Editing a nanobody against a pyrin domain-containing protein

The target is a pyrin domain-containing protein from Osteoglossiformes.

Target sequence: MPKTVKDCLIDTFDDLDDVEFKKFKSKLVDRKEEPRIRKGTVQNADKLDLIDKLVSTFTEKDAGQVTVDILRSANFTQEANDLQKNLENVSMSFGLTGQSRPTYGPSAGCSTSMVNEKHFLDEHRTALIERVNNVNSILDRLLDKHILNSVSYSDISTLPNDQSKMRTLYNGPLKSCGNRGKDELFSILQDLQPYLMAELMNNKGDI

Starting nanobody, numbered sequentially rather than by an antibody scheme: DVQLQASGGGSVQAGGSLRLSCVASQNISSFLAMGWYRQVPGSQRERVALINILMILYAGSVEGRFTISRDNAKNSIYLQMNNLKPEDSAVYYCRAVSPYSYWGQGTQVTVSS

The predicted pose of the binder on its target:
């Protein structure tokens, strides 16, 4: 299996001795930005427990960078630099940085390291499934534009909640419809859900 | 599809100012967002400023010193950079989202001590 963010964190904490690990935990608790980790939840945590807490609190996407920042604040500069480099390799492997291009870019003449630009709907799939509401209005417009056929419209519109409707839309018709269908859904969401669409842009690259 | 042309970079002494421009090949009024990002060799690209229909956001390190603006008639965004510091030295890229991310080729900013 390819390395994960969690694997990188395990390797990094294996290099810390007990004194360094305690200093890291102290800096982590001193962190003022939300989400915060309370002293009581980590004071007796071993390295694996702390890694699990970091990932659960900050998500796998952000846990790596938070760890880099804390290592630097604790003056573990070499460890922070090593982790940063390893996280860049994980990001390239998994495509986790859809909003930013890899720092190292593709090679000159580049045939093997090309960064694929993701469609906004693909980059934000999970958030859109969880947060888009009133999905039947969206389905009506997709039917009118002939992006959905009447069978798919009927099957999706009768699902019990908006999350199920969005997930089914993503896994079926949206997956098969090509860029035209995705572009049309993007336009519909900008019209019906402009605040959500703008808010999703605000969440990227923070912290 | 969308092409972005960034310009306005250069060399300046610390405390100086520069203004970056980014011109889009098509009407920007319908874009979800536009913004400025920067990258130093060996680091990840970071967001400097973002503008969309609801708000303007800045990185904490540039707030109060940098101002993003938008001119729909010229299909352009700008970044006014004041009180520049050596740590602001980077390649600056403009970005547009509609619906893919489109990036300009970047413009180098170098701030001397």
């Amino acid at each position: 299996m390819p390395k994960t963010v969690k694997d990188c964190l395990i390797d990094t904490f294996d290099d810390l001795d007990d004194v360094e690990f305690k200093k890291f935990k102290s800096k982590l608790v001193d962190r003022k930005e939300e989400p915060r980790i309370r002293k009581g939840t980590v004071q007796n945590a071993d390295k694996l427990d702390l890694i699990d807490k970091l990932v659960s609190t900050f998500t796998e996407k952000d846990a790596g960078q938070v760890t880099v920042d804390i290592l630097r604040s604790a003056n573990f500069t070499q460890e922070a630099n090593d982790l940063q480099k390893n996280l860049e390799n994980v990001s390239m492997s998994f495509g986790l940085t859809g909003q930013s291009r890899p720092t190292y870019g593709p090679s000159a003449g580049c045939s093997t390291s090309m960064v694929n630009e993701k469609h906004f709907l693909d980059e934000h799939r999970t958030a859109l499934i969880e947060r888009v509401n009133n999905v039947n209005s969206i389905l009506d417009r997709l039917l009118d534009k002939h992006i959905l056929n009447s069978v798919s419209y009927s099957d999706i519109s009768t699902l019990p909640n908006d999350q199920s409707k969005m997930r089914t839309l993503y896994n079926g018709p949206l997956k098969s419809c090509g860029n035209r269908g995705k572009d049309e859904l993007f336009s519909i969401l900008q019209d019906l859900q402009p605040y959500l669409m703008a808010e999703l842009m605000n969440n990227k690259g923070d912290i | 599809d969308v092409q972005l042309q960034a310009s306005g970079g250069g060399s300046v002494q610390a405390g100086g100012s520069l203004r970056l421009s980014c011109v889009a090949s098509q009407n920007i009024s319908s874009f979800l967002a536009m913004g400025w990002y920067r990258q130093v060799p060996g680091s990840q690209r970071e967001r400097v400023a973002l503008i969309n229909i609801l708000m303007i956001l800045y990185a904490g390190s540039v707030e109060g010193r940098f101002t993003i603006s938008r001119d729909n008639a010229k299909n352009s965004i700008y970044l006014q950079m004041n009180n520049l510091k050596p740590e602001d030295s980077a390649v600056y890229y403009c970005r547009a989202v509609s619906p893919y991310s489109y990036w300009g080729q970047g413009t180098q900013v170098t701030v001397s001590s």

All structures and binding effects here are computed predictions, not measurements.

The first mutant is L32->T/N52->L/P99->D/Y100->W. In the starting nanobody, our first parent, L32 sits against the target's F120, F186, M197 and M201, and N52 hydrogen-bonds to target N202. P99 pairs its backbone with target F120, and Y100 hydrogen-bonds to target N179. Predicted affinity falls sharply, and no reliable bound structure emerges to show which edit is responsible.

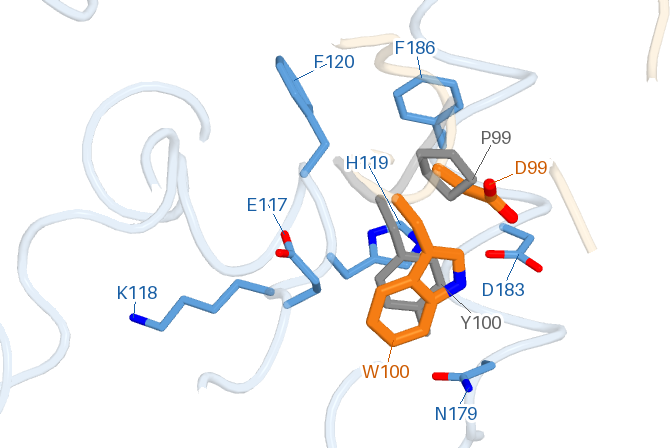
P99->D/Y100->W on the parent's pose near target H119, F120 and N179, with old side chains gray, new ones orange and target residues blue. Each close-up shows one of several predicted models, with close polar atoms joined by dashes; only those that persist from model to model count as bonds in the text.

Next, L32->V shortens the CDR1 side chain that meets the target's F120, F186, M197 and M201. This is predicted to strengthen binding greatly, and the mutant becomes the parent. Valine keeps those neighbors while the nanobody shifts, bringing its I53 against target Y195, V97 against target F120 and S98 against target F186. A smaller hydrophobic residue probably lets the surrounding loops settle closer.

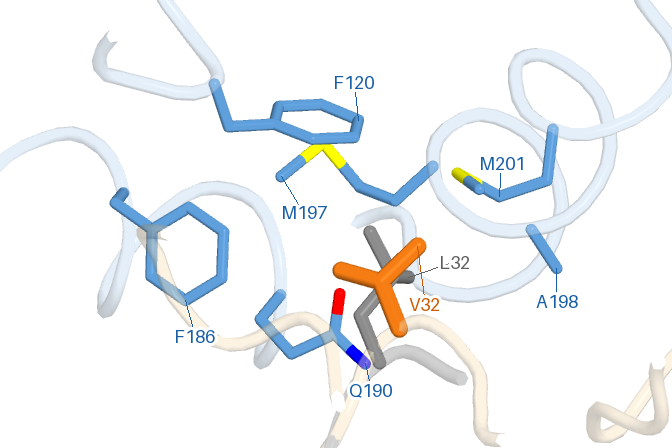
L32->V among target F120, F186, M197 and M201.

Y100->S removes a CDR3 ring that lies against the target's K118 and H119 and hydrogen-bonds to its N179. Predicted affinity falls steeply. The mutant has no dependable pose, but serine is probably too short to replace either the packing or the bond.

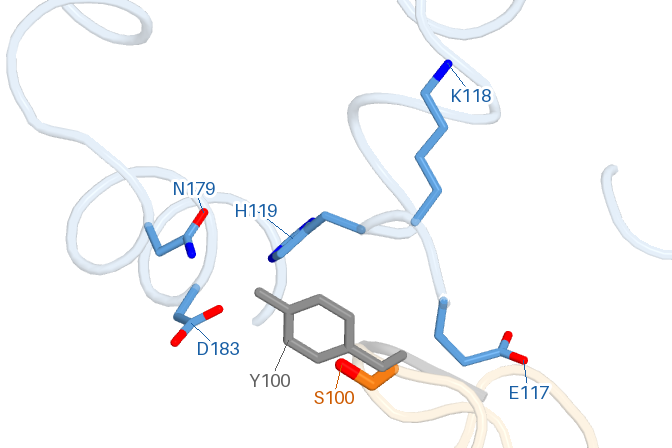
Y100->S on the parent's pose, near target K118, H119 and N179.

In V32->F/I53->K/M55->L/S101->T, the outgoing V32 occupies the target's hydrophobic patch, I53 touches target P194 and Y195, M55 touches target E199, M201 and N202, and S101 hydrogen-bonds to target E117. The set is predicted to weaken binding severely, and its placement is uncertain. Phenylalanine may crowd a site where valine outperforms leucine, though the other edits could also contribute.

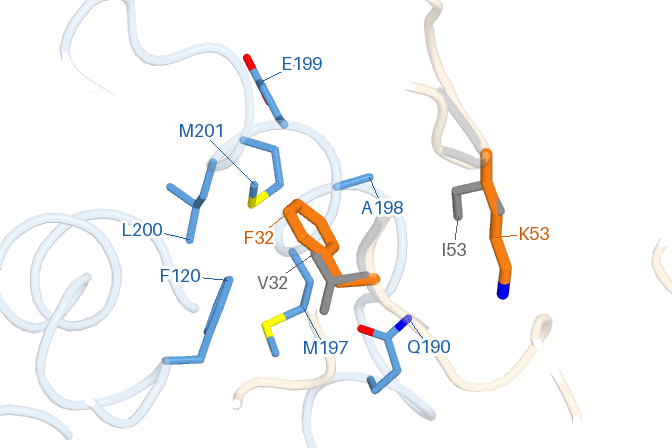
V32->F/I53->K on the parent's pose, near target F120, M197 and M201.

V32->Y/A33->V/Y100->W/S101->H enlarges side chains in CDR1, where V32 and A33 meet target M201, and in CDR3, where Y100 and S101 lie along the target's E117 to H119 loop. There is a large fall in predicted affinity. Crowding is plausible, but without a trustworthy pose it cannot be located.

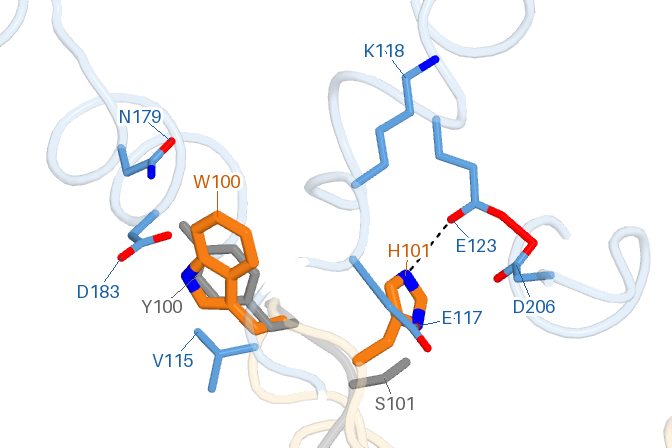
Y100->W/S101->H with target E117, K118 and N179.

A33->M lengthens a small CDR1 residue that rests on target M201. Predicted affinity falls a long way. The new methionine still touches M201, so the contacts do not explain the loss; there may simply be little room here.

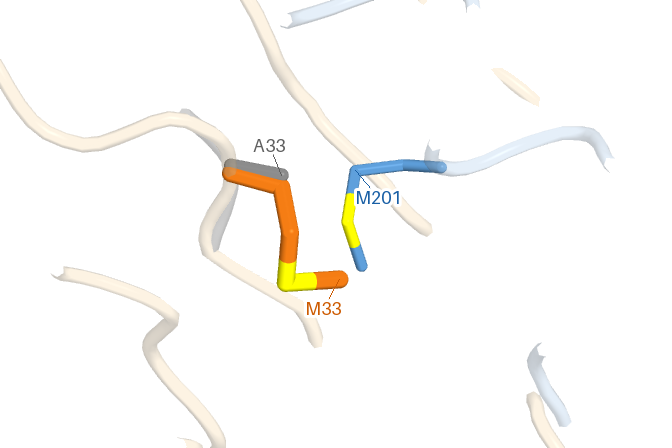
A33->M beside target M201, with the parent laid onto the mutant's pose.

With F31->E/I53->V/L54->N/S98->D, every CDR changes. F31 bonds through its backbone to target Q190, I53 and L54 meet target Y195, and S98 touches target F186. Binding is predicted to weaken greatly, with no convincing pose. Putting charged or polar groups against aromatic residues may be costly, although no edit is isolated.

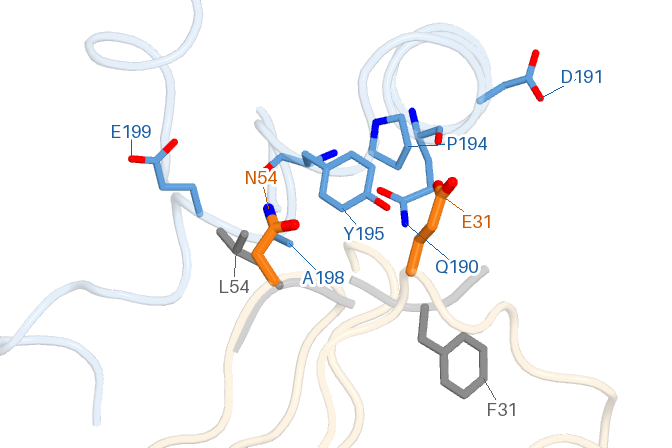
F31->E/L54->N on the parent's pose, near target Q190, Y195 and E199.

F31->L/N52->Q/I53->L/S98->V revisits the contacts of F31, I53 and S98 with target Q190, Y195 and F186, and also alters N52, which now hydrogen-bonds to the backbone of target A198. Predicted affinity falls heavily. The mutant cannot be placed reliably, leaving the cause open.

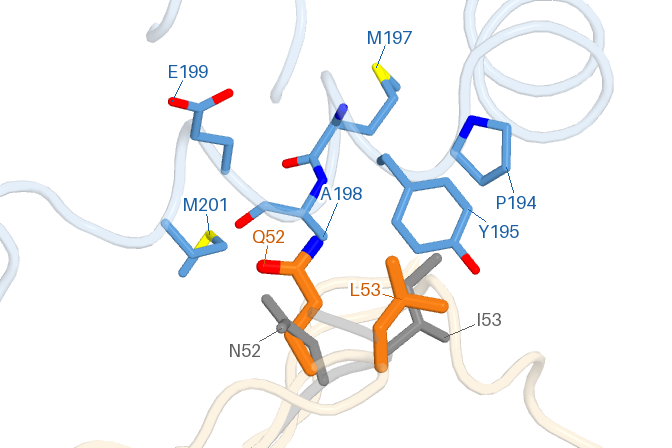
N52->Q/I53->L on the parent's pose, near target P194, Y195 and A198.

N52->L changes only that CDR2 asparagine, which both touches target A198 and bonds to its backbone. The edit is predicted to weaken binding drastically, and no clear pose results. Leucine is similar in size but its side chain cannot hydrogen-bond, suggesting that the amide helps anchor CDR2 to the target helix.

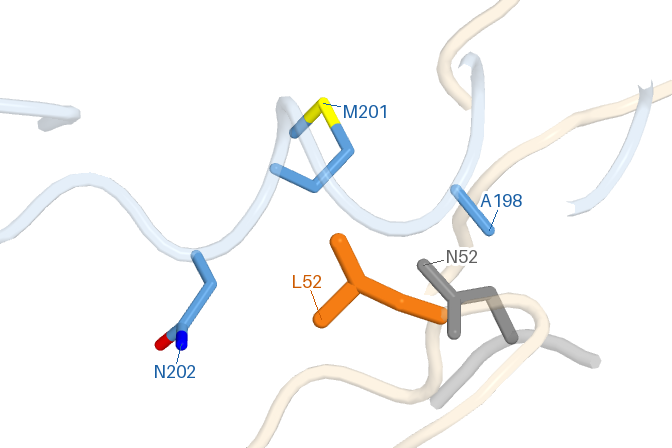
N52->L on the parent's pose, near target A198, M201 and N202.

F31->L/N52->V/L54->E/Y100->R replaces residues that contact the target's Q190, A198, E199 and N179, respectively. Predicted affinity falls far below the parent's, with no settled pose. Losing the N52 amide could hurt, as could placing glutamate near the acidic target E199, but these effects cannot be separated.

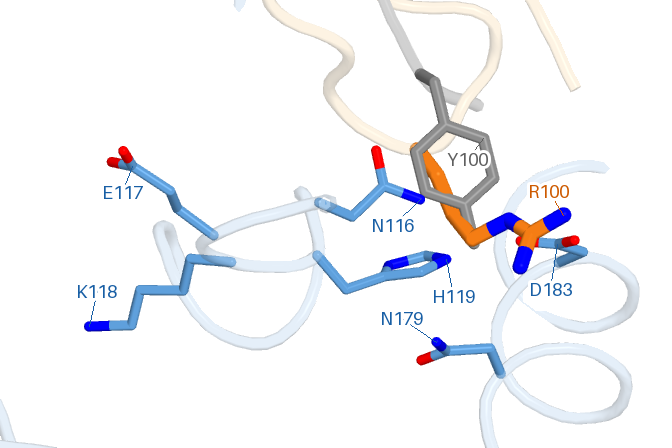
Y100->R with target K118, H119, N179 and D183.

S98->G removes a CDR3 side chain that leans on target F186. Predicted affinity rises, and this mutant becomes the parent, carrying V32 and G98. The glycine only grazes target F120 and F186, and the nanobody's S30 loses a backbone hydrogen bond to target Q190. These contacts do not account for the gain; perhaps glycine lets the loop bend with less strain.

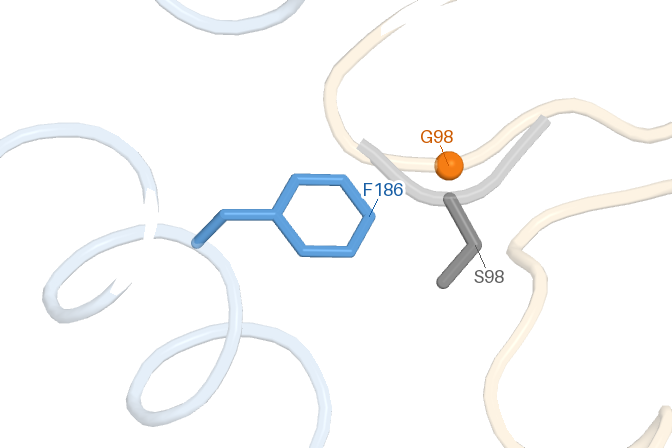
S98->G beside target F186, with the parent laid onto the mutant's pose.

I53->K/M55->L/P99->S/Y100->R spans CDR2 and CDR3. On the target, I53 covers P194, Y195 and A198; M55 meets E199 and N202; P99 touches H119, D183 and F186; and Y100 lies along E117 to H119. The combination is predicted to weaken binding. In a shifted pose, S99 hydrogen-bonds to target D183 and R100 forms a salt bridge with it, but K53, L55 and R100 each lose packing partners. The new polar bonds apparently do not make up the difference.

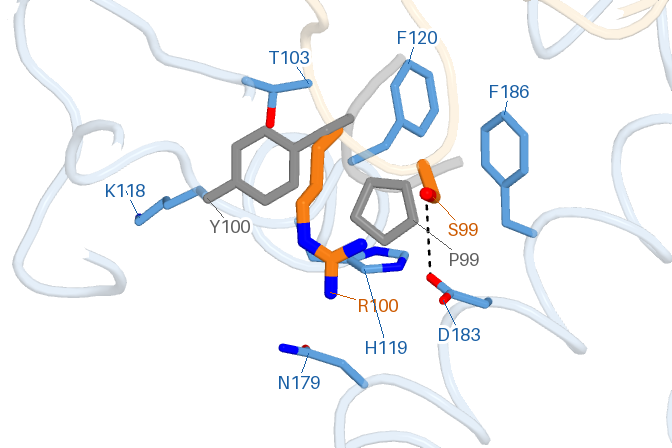
P99->S/Y100->R with target H119, F120, D183 and F186.

V32->Q puts an amide where valine meets the target's F120, F186, M197 and M201. Predicted affinity falls sharply, and the binding geometry becomes uncertain. Glutamine is longer and polar, and these greasy side chains probably offer little in return for the water it must shed.

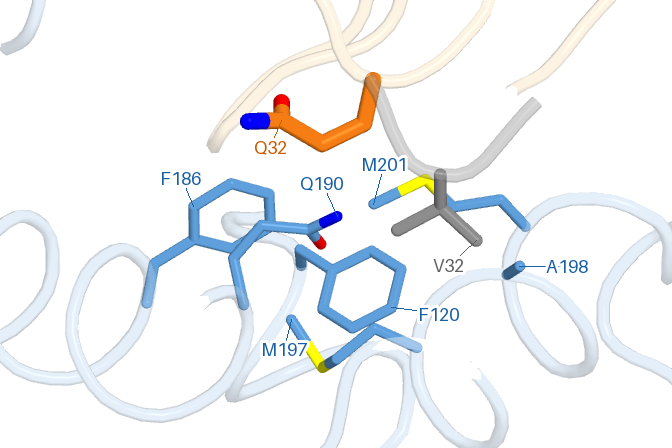
V32->Q with target F120, F186, M197 and M201.

F31->L/L50->R/L57->M/P99->I changes light contacts, F31 at target Q190 and L57 at target M201 and N202, along with firmer ones, L50 at target M201 and P99 at target H119, D183 and F186. Predicted affinity falls. The pose moves, with I99 keeping proline's contacts and R50 hydrogen-bonding to target N202 and the M201 backbone. Neither R50 nor the nanobody's A33 now packs against M201, a possible cost that cannot be assigned to one edit.

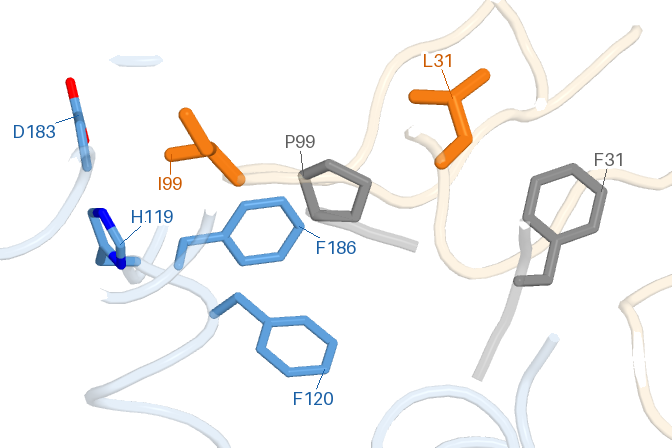
F31->L/P99->I with target H119, F120, D183 and F186.

In S30->E/I53->P/M55->L/P99->S, the old S30 brushes target F186 and Q190, I53 and M55 line the target helix from P194 to N202, and P99 touches target H119, D183 and F186. Binding is predicted to weaken. S99 gains a hydrogen bond to target D183 but leaves F186, P53 makes no lasting contact, and the nanobody's N52 loses its bond to target A198. CDR2 seems to loosen as the pose shifts, though the responsible edit is unclear.

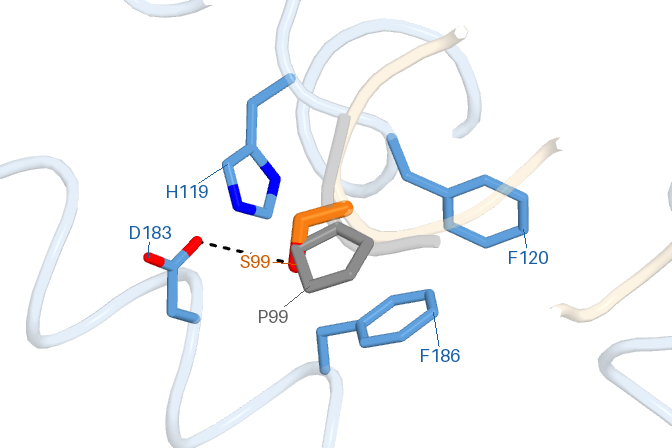
P99->S with target H119, F120, D183 and F186.

S101->N extends a CDR3 residue that only skims target E117 in this parent. Predicted affinity is essentially unchanged, so the parent stays. N101 hydrogen-bonds to E117 through both backbone and side chain, but the pose shifts and the nanobody's L50 loses its packing against target M201. The gain and loss may cancel.

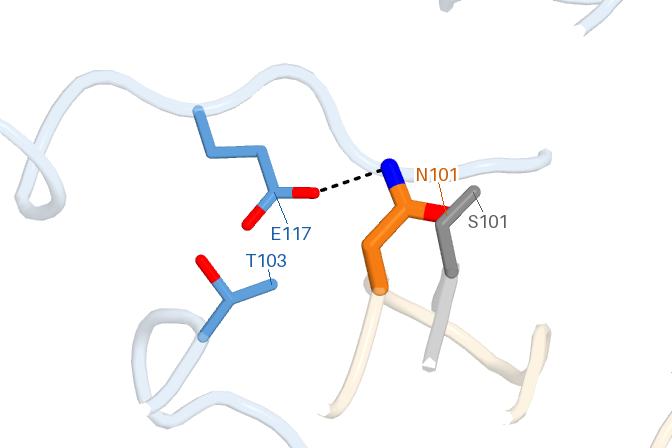
S101->N with target T103 and E117.

Y100->F removes the hydroxyl from the tyrosine that bonds to target N179 and lies along target E117, K118 and H119. Predicted affinity holds about level, and the edit is not adopted here. Phenylalanine packs against all those residues, while the nanobody's S101 gains a hydrogen bond to E117. Set beside Y100->S, this suggests that the ring matters much more than the hydroxyl.

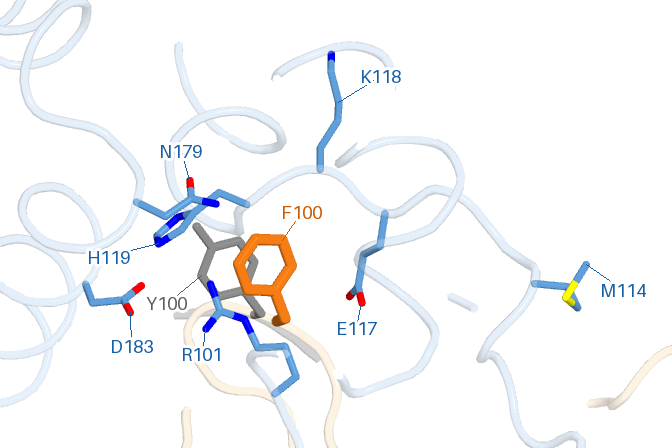
Y100->F with target E117, K118, H119 and N179.

S30->R/L54->V/Y100->F/S101->N combines those two edits at the target's E117 to H119 loop with changes to S30, which brushes target F186 and Q190, and L54, which rests on target Y195, A198 and E199. Predicted affinity rises, and all four edits are kept. In the adjusted pose, R30 hydrogen-bonds to target S187, lies against target Q190 and forms a salt bridge with target D191. V54 keeps leucine's partners, F100 retains the ring's packing, and N101 bonds to target E117. Arginine's reach and charge plausibly suit this polar stretch of helix, and the CDR3 edits were each neutral alone. Still, neither S30->R nor L54->V is tested separately, so the credit belongs to the combination.

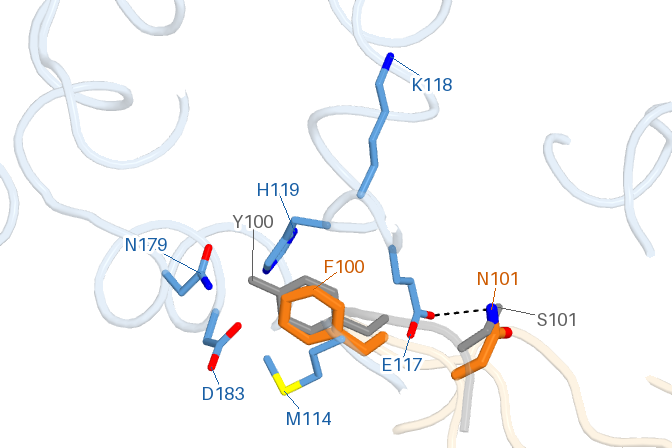
Y100->F/S101->N with target E117, K118, H119 and N179.

The best design overall is therefore S30->R/L32->V/L54->V/S98->G/Y100->F/S101->N. Its interface is modelled with confidence, and it is predicted to bind far more strongly than the starting nanobody.

Final sequence: DVQLQASGGGSVQAGGSLRLSCVASQNISRFVAMGWYRQVPGSQRERVALINIVMILYAGSVEGRFTISRDNAKNSIYLQMNNLKPEDSAVYYCRAVGPFNYWGQGTQVTVSS

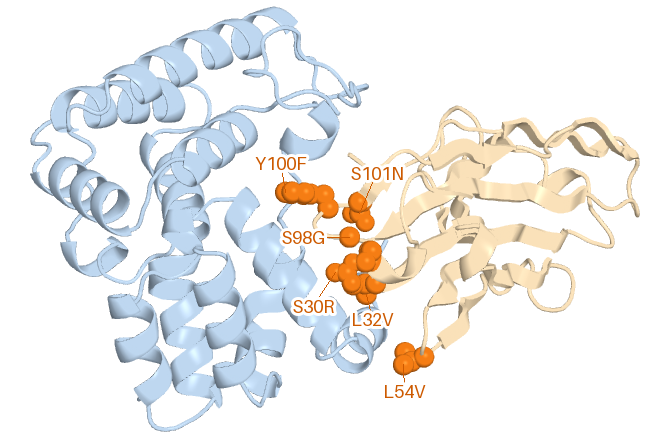
The final complex, with the target pale blue, the nanobody pale orange and side chains that differ from the start as orange spheres.

The predictions favor a binder that covers the target's F120, F186, M197 and M201 with compact hydrophobic side chains. At nanobody position 32, valine does much better than leucine or glutamine, and at 33, alanine does much better than methionine. The nanobody's L50 and V97 complete this packing. In CDR3, the predictions favor glycine at 98, followed by P99 with its backbone bond to target F120, and a phenylalanine or tyrosine ring at 100. Serine and asparagine serve about equally at 101.

In CDR2, the favored arrangement has N52 bonded to the backbone of target A198, with hydrophobic residues at 53 to 55 along the same helix. Charges in the best design sit where they have partners: R30 with target D191, and R47 and R95 with target D206. The changes to avoid, as modelled, are extra bulk at 32 or 33, a polar group in the hydrophobic patch, and loss of the N52 amide or the ring at 100. Mutants that trade side-chain packing for new hydrogen bonds or salt bridges bring no predicted gain.